Cystatin-B, a small inhibitor of cysteine proteases, posed a problem of mixed chemistry. Its binding site combined glycine-rich loops, small aliphatic side chains and charged lysines, so a binder had to cover nonpolar surface without leaving polar groups stranded away from water.

Target sequence: MATLCGGTSPSKDADEKIQKICDSVKHHAEAKSGKNFEIFKAVSYTSQVVAGTNYFVKVHTGGDEHIHLRIHVKLGGEIELAAIQHPKSAQDPIAYF

Starting minibinder, 94 residues: SLFEELLRAMMEYLRLGFRSLGFGESPDARDAMRFLRSLRFKSPREKYIKVKYFFMYLEDFREALRDEGRLKPSVRRQFRRVKRVYERYIRANQ

Predicted complex (target, then binder):
Amino acid sequence: MATLCGGTSPSKDADEKIQKICDSVKHHAEAKSGKNFEIFKAVSYTSQVVAGTNYFVKVHTGGDEHIHLRIHVKLGGEIELAAIQHPKSAQDPIAYF
Amino acid sequence: SLFEELLRAMMEYLRLGFRSLGFGESPDARDAMRFLRSLRFKSPREKYIKVKYFFMYLEDFREALRDEGRLKPSVRRQFRRVKRVYERYIRANQ
């Protein structure tokens, strides 16, 4: 068994909670990528519990295009877009970055 | 007080959970505990809101424990105690 200190969760299907978190950073994601997303549907994610929670989310943005988001939810509830990876495809697995 | 009871239950839950993950002395464990001990409020509304957000974190923490296969019966039991006290707190302060 590999060391379990600070690992990320297995990938899970996105739900309403994750979609709302993604929606809250949509404008930041648009600014960082230089695109306007008419489709912004969370597909799947992994998480990492720290002092707060890091979410790594695969988001469908139309056609075959996806974007991966790293979102940090702080202990007090503030939500921050920490990083993005784009472009991505449906076949690119969501993972820690 | 009910708030103090809630804080004690939350702290014990985190202690048990981080220990179960092997992170009992980690920076993340220390920072989460420090956040709880240093909670400050300018109003009862702010206190209520911060308690709700922290409980959301504890739910995420429980899912992380489950995902890692580390949600031991004692940790699960302590989470249920936290939830009971939390619900009483929310009802009393809404």

All structures and binding outcomes described here were computed, and none was measured in a laboratory.

In the starting model, binder helices 2 and 3 faced two target segments, V49 to G52 and L75 to G77, while acidic binder side chains paired with target K12 and K17. Each variant made one substitution in the baseline, meaning the best binder up to that point.

## Variant 1: Y53E

Introducing Y53E gave a decline in predicted binding. This helix 3 tyrosine had rested on target G76 and G77, whereas the glutamate variant could not be placed reliably. Glycines leave their backbone open to a flat ring, and a charged carboxylate was probably a poor replacement.

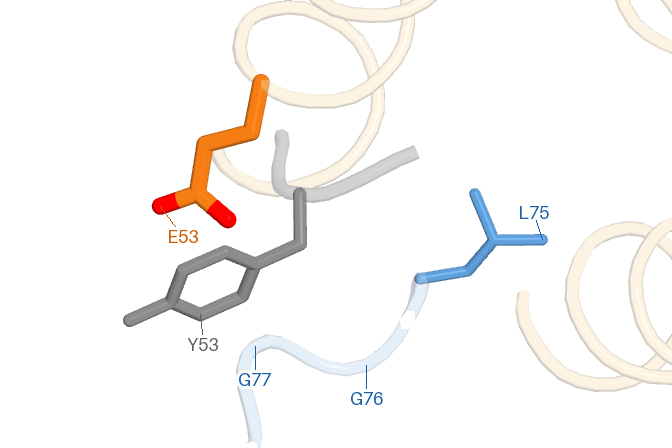
Binder Y53E near target L75, G76 and G77, with the old side chain gray, the new one orange and target residues blue. Each close-up shows one of several predicted models, with close polar atoms joined by dashes; the text goes by what most predictions agree on, which may be fewer bonds.

## Variant 2: D31F

Our model estimated that D31F boosted binding. The aspartate on helix 2 had only grazed target A51 and L75, but phenylalanine packed against both, plausibly bridging the two loops with nonpolar surface. Binder K50 also gained a hydrogen bond to the backbone of target G76. D31F entered the baseline.

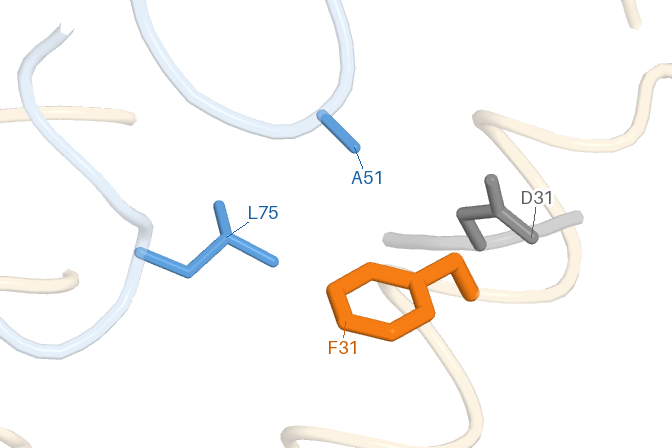
Binder D31F with target A51 and L75.

## Variant 3: F23K

The F23K variant's predicted binding paralleled the baseline. In a binder loop, phenylalanine had leaned on target C5, while lysine merely brushed target T3, C5 and V49. The hydrogen bond from binder K50 also disappeared. Neither loss appeared costly, and F23 stayed.

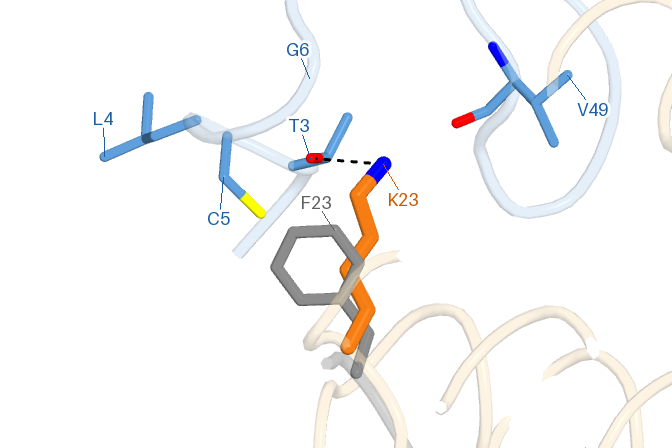
Binder F23K beside target T3, C5 and V49.

## Variant 4: D60T

Introducing D60T brought a steep decline in computed binding. From helix 3, aspartate had formed a salt bridge with target K17 and hydrogen bonds with target T53 and Y55. The threonine variant had no dependable pose, probably because one neutral hydroxyl could not replace a carboxylate serving all these partners.

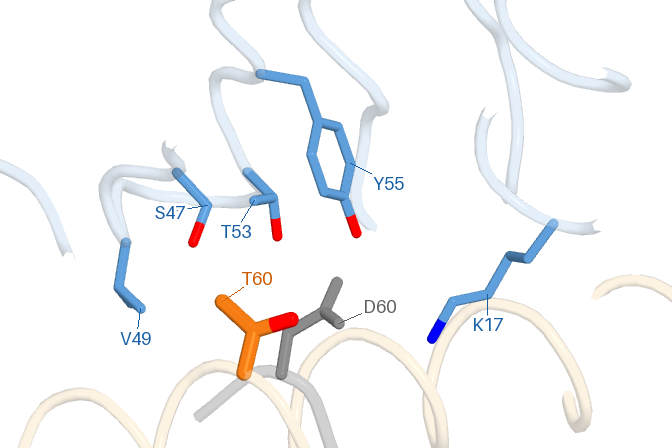
Binder D60T with target K17, T53 and Y55.

## Variant 5: F35Q

Our model estimated that F35Q greatly diminished binding. The helix 2 phenylalanine had covered target L75 and G76, and with glutamine the binding geometry became uncertain. An amide is costly to remove from water and presumably gained little against a leucine.

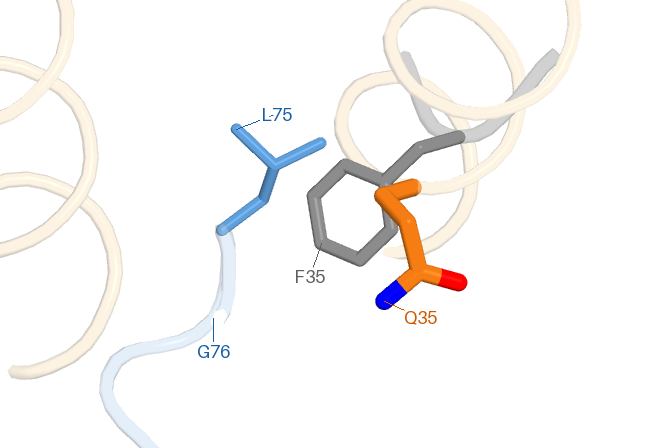
Binder F35Q beside target L75 and G76.

## Variant 6: E63L

The E63L variant underperformed the baseline in predicted binding. Glutamate on helix 3 had made only glancing contact with target K12, and leucine found no lasting partner. Binder E68 gained contact with target C5, while binder K50 lost its hydrogen bond. Charges attract without close packing, so losing a negative charge near the lysine may explain the decline.

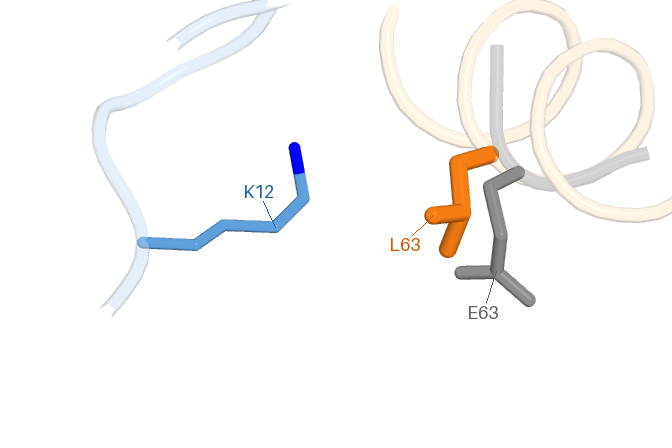
Binder E63L with target K12.

## Variant 7: Y57L

Introducing Y57L produced a large drop in modelled binding. This helix 3 tyrosine had packed against target V49, G52 and L75 while hydrogen bonding to the backbone of target V50. The variant could not be positioned with confidence. Leucine preserved hydrophobicity, so the missing reach, ring or hydroxyl probably mattered.

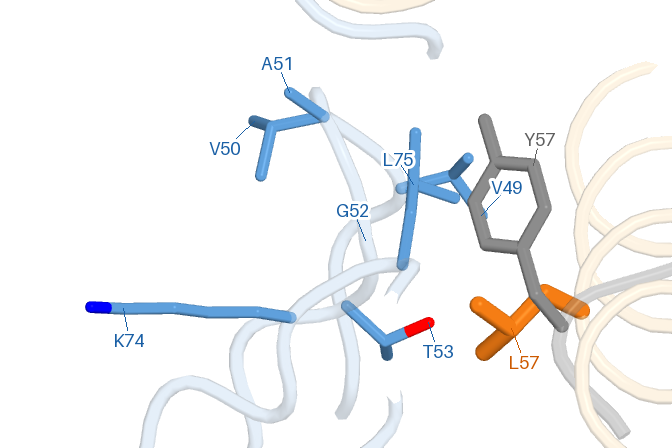
Binder Y57L among target V49, V50, G52 and L75.

## Variant 8: A64L

Our model estimated that A64L sharply diminished binding. Alanine on helix 3 had sat against target V49, and no trustworthy pose emerged with leucine. Its branched side chain may have fitted poorly among these neighbours, though that did not establish a general limit on size.

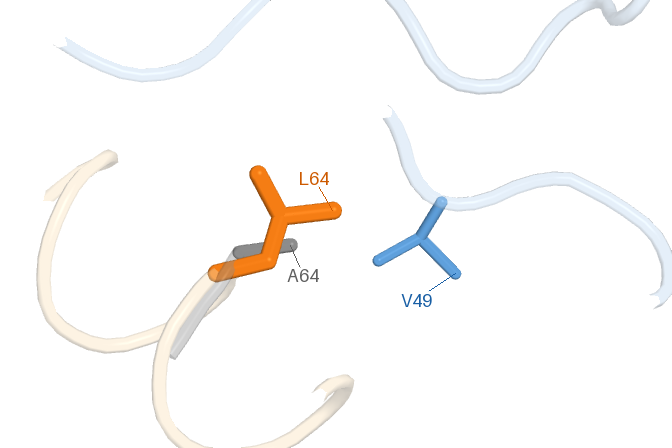
Binder A64L next to target V49.

## Variant 9: F61L

The F61L variant far outperformed the baseline in predicted binding. Phenylalanine on helix 3 had pressed on target V49, which leucine scarcely reached. Elsewhere, binder M56 gained packing with target K17 and binder Y57 with target V50, although binder K50 lost its hydrogen bond. The local contact did not explain the gain, but the smaller residue may have let the helix settle better. F61L joined D31F in the baseline.

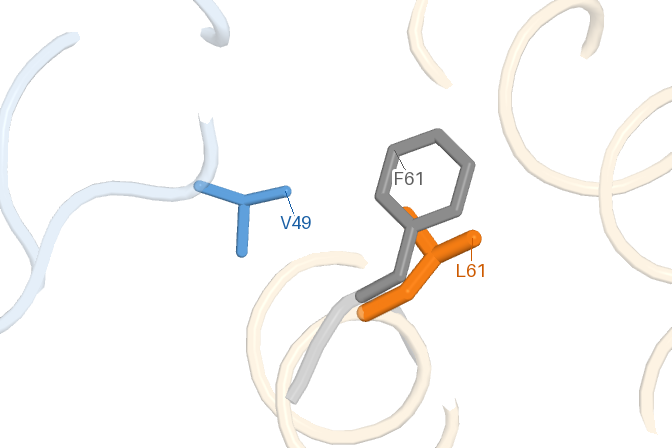
Binder F61L with target V49.

## Variant 10: F41S

Introducing F41S gave essentially no shift in predicted binding. Neither residue at this helix 2 position held a persistent contact with the target, which likely explained the tolerance. Binder M56 lost its packing with target K17 at little apparent cost, and the substitution was not kept.

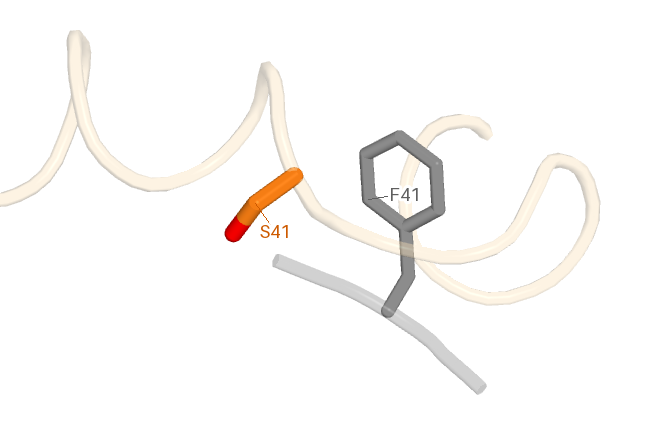
Binder F41S, with the old binder laid onto the new pose and no target residue close enough to draw.

## Variant 11: A64Q

Our model estimated that A64Q left binding about the same. In this baseline, alanine only skimmed target V49, whereas glutamine packed against it and hydrogen bonded to its backbone. Binder F23 shifted from target L4 to V50, binder A32 met target L75, and binder Y57 lost packing with target V50, so gains and losses may have cancelled.

Glutamine's flexibility, or room opened by F61L, could explain why it was tolerated where leucine had not been. The baseline retained alanine.

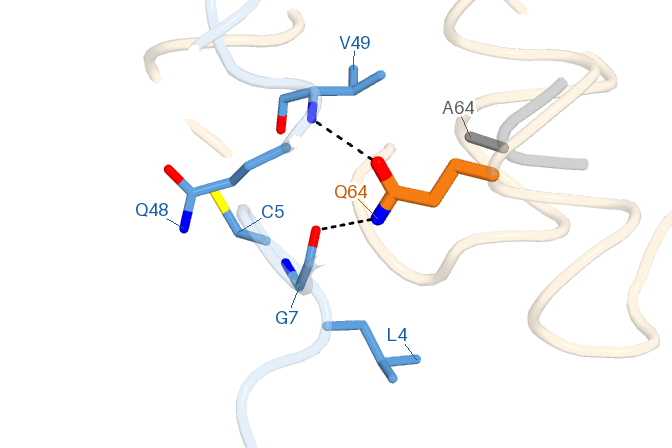
Binder A64Q near target C5, Q48 and V49.

## Variant 12: Y53Q

The Y53Q variant's predicted binding fell short of the baseline. Tyrosine here lay against target V73 and G77, while glutamine contacted target G76 and G77. Binder A32 gained packing with target L75, and binder Y57 lost packing with target V50. Together with Y53E, this suggested that a broad ring suited the surface better than a slender polar chain, charged or not.

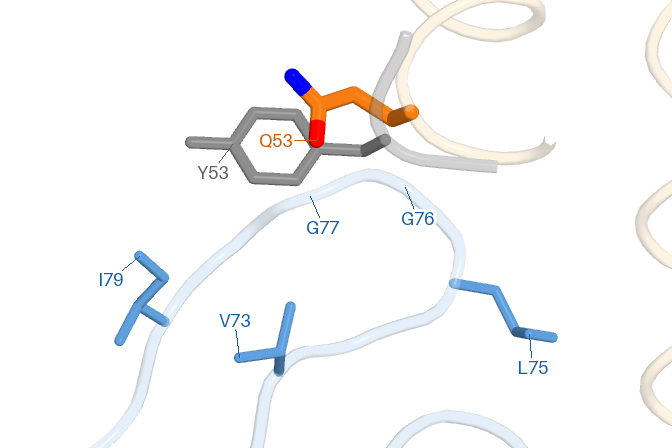
Binder Y53Q with target V73, G76 and G77.

## Variant 13: E68Q

Introducing E68Q made no appreciable difference to computed binding. Glutamate on helix 3 had no stable target partner, and glutamine only brushed target C5 and G6. The charge seemed unimportant here, and the baseline was unchanged.

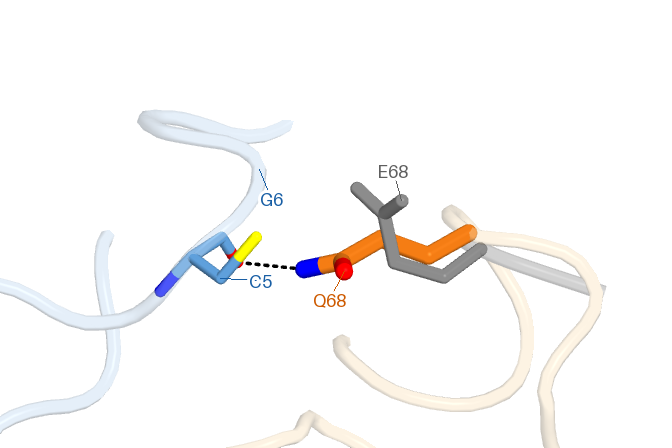
Binder E68Q near target C5 and G6.

## Variant 14: F35M

Our model estimated that F35M severely diminished binding. Methionine kept the ring's contact with target L75 but not G76. Binder F23 also lost packing with target C5, as did binder D28 and Y57 with target V50. Since both glutamine and nonpolar methionine fared poorly, the rigid ring probably helped seat the wider interface.

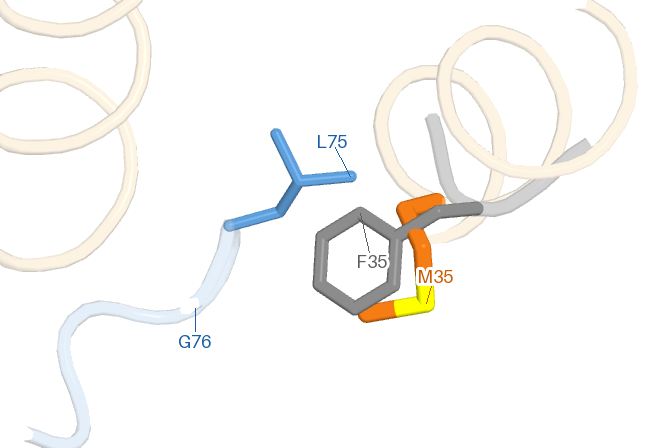
Binder F35M beside target L75 and G76.

## Variant 15: D28W

The D28W variant underperformed the baseline in modelled binding. Aspartate on helix 2 had packed against target V50 and A51. Tryptophan kept both and added target T3 and L4, so the contacts did not explain the decline. Pinning down a possibly mobile end of the target chain may have carried a cost.

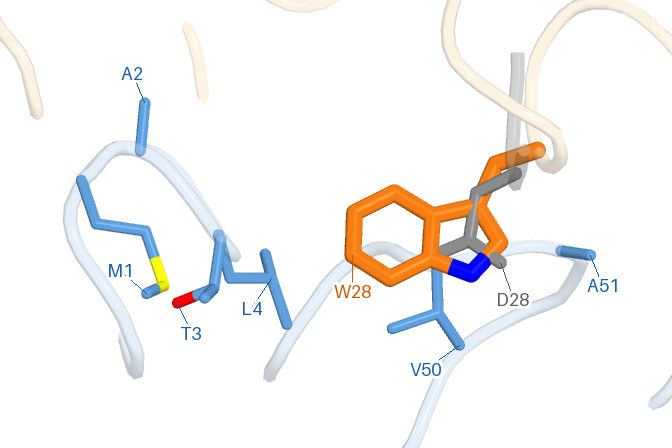
Binder D28W with target T3, L4, V50 and A51.

## Variant 16: F23R

Introducing F23R gave an improvement in predicted binding. The loop residue traded packing against target L4 and C5 for a hydrogen bond to the backbone of target V49. Binder D28 exchanged packing with target A51 for a bond to its backbone, and binder M56 lost packing with target K17.

Lysine had brought no gain on an earlier baseline, so arginine's reach and hydrogen bonding geometry may have mattered more than charge alone. F23R was kept.

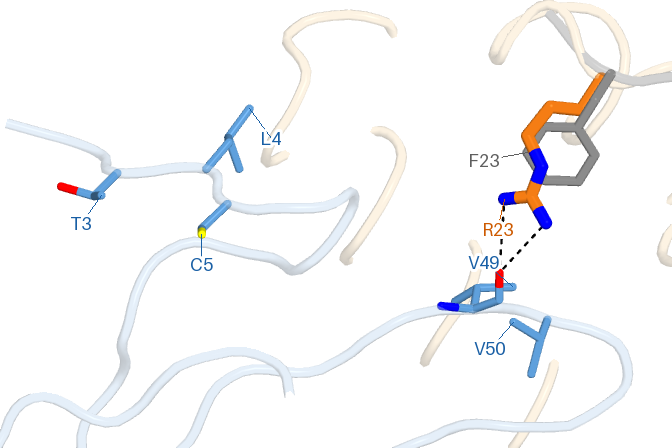
Binder F23R near target L4, C5 and V49.

## What the target favored

The best design combined F23R+D31F+F61L and was predicted to bind far better than the start.

Final sequence: SLFEELLRAMMEYLRLGFRSLGRGESPDARFAMRFLRSLRFKSPREKYIKVKYFFMYLEDLREALRDEGRLKPSVRRQFRRVKRVYERYIRANQ

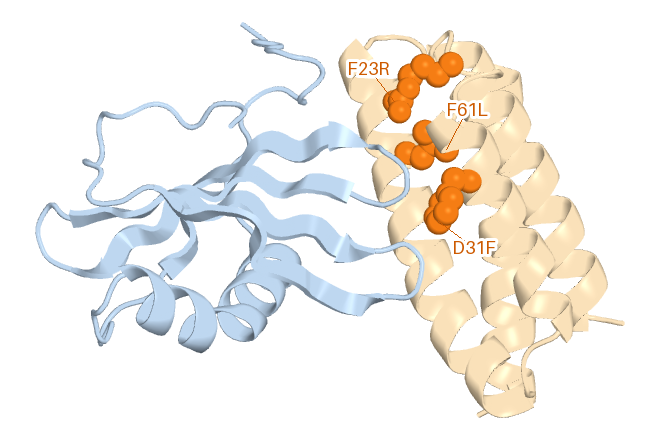
The whole final complex, with the target pale blue, the binder pale orange and the side chains of F23R+D31F+F61L as orange spheres.

The predictions favored aromatic rings at binder positions 31, 35, 53 and 57, covering the target's two glycine-containing segments. They also favored aspartate at binder position 60 for target K17, T53 and Y55, and glutamate at binder position 63, which formed a salt bridge with target K12 in the final model. Near target V49, the binder did best with a backbone-bonding arginine at 23 and leucine in place of phenylalanine at 61. Alongside that leucine, position 64 accepted alanine or glutamine.

The predictions argued against trading the binder's rings at 35, 53 or 57 for the polar or aliphatic chains tried, removing the negative charge at 60 or 63, and adding hydrophobic bulk as tryptophan at 28 or, at least alongside F61, leucine at 64.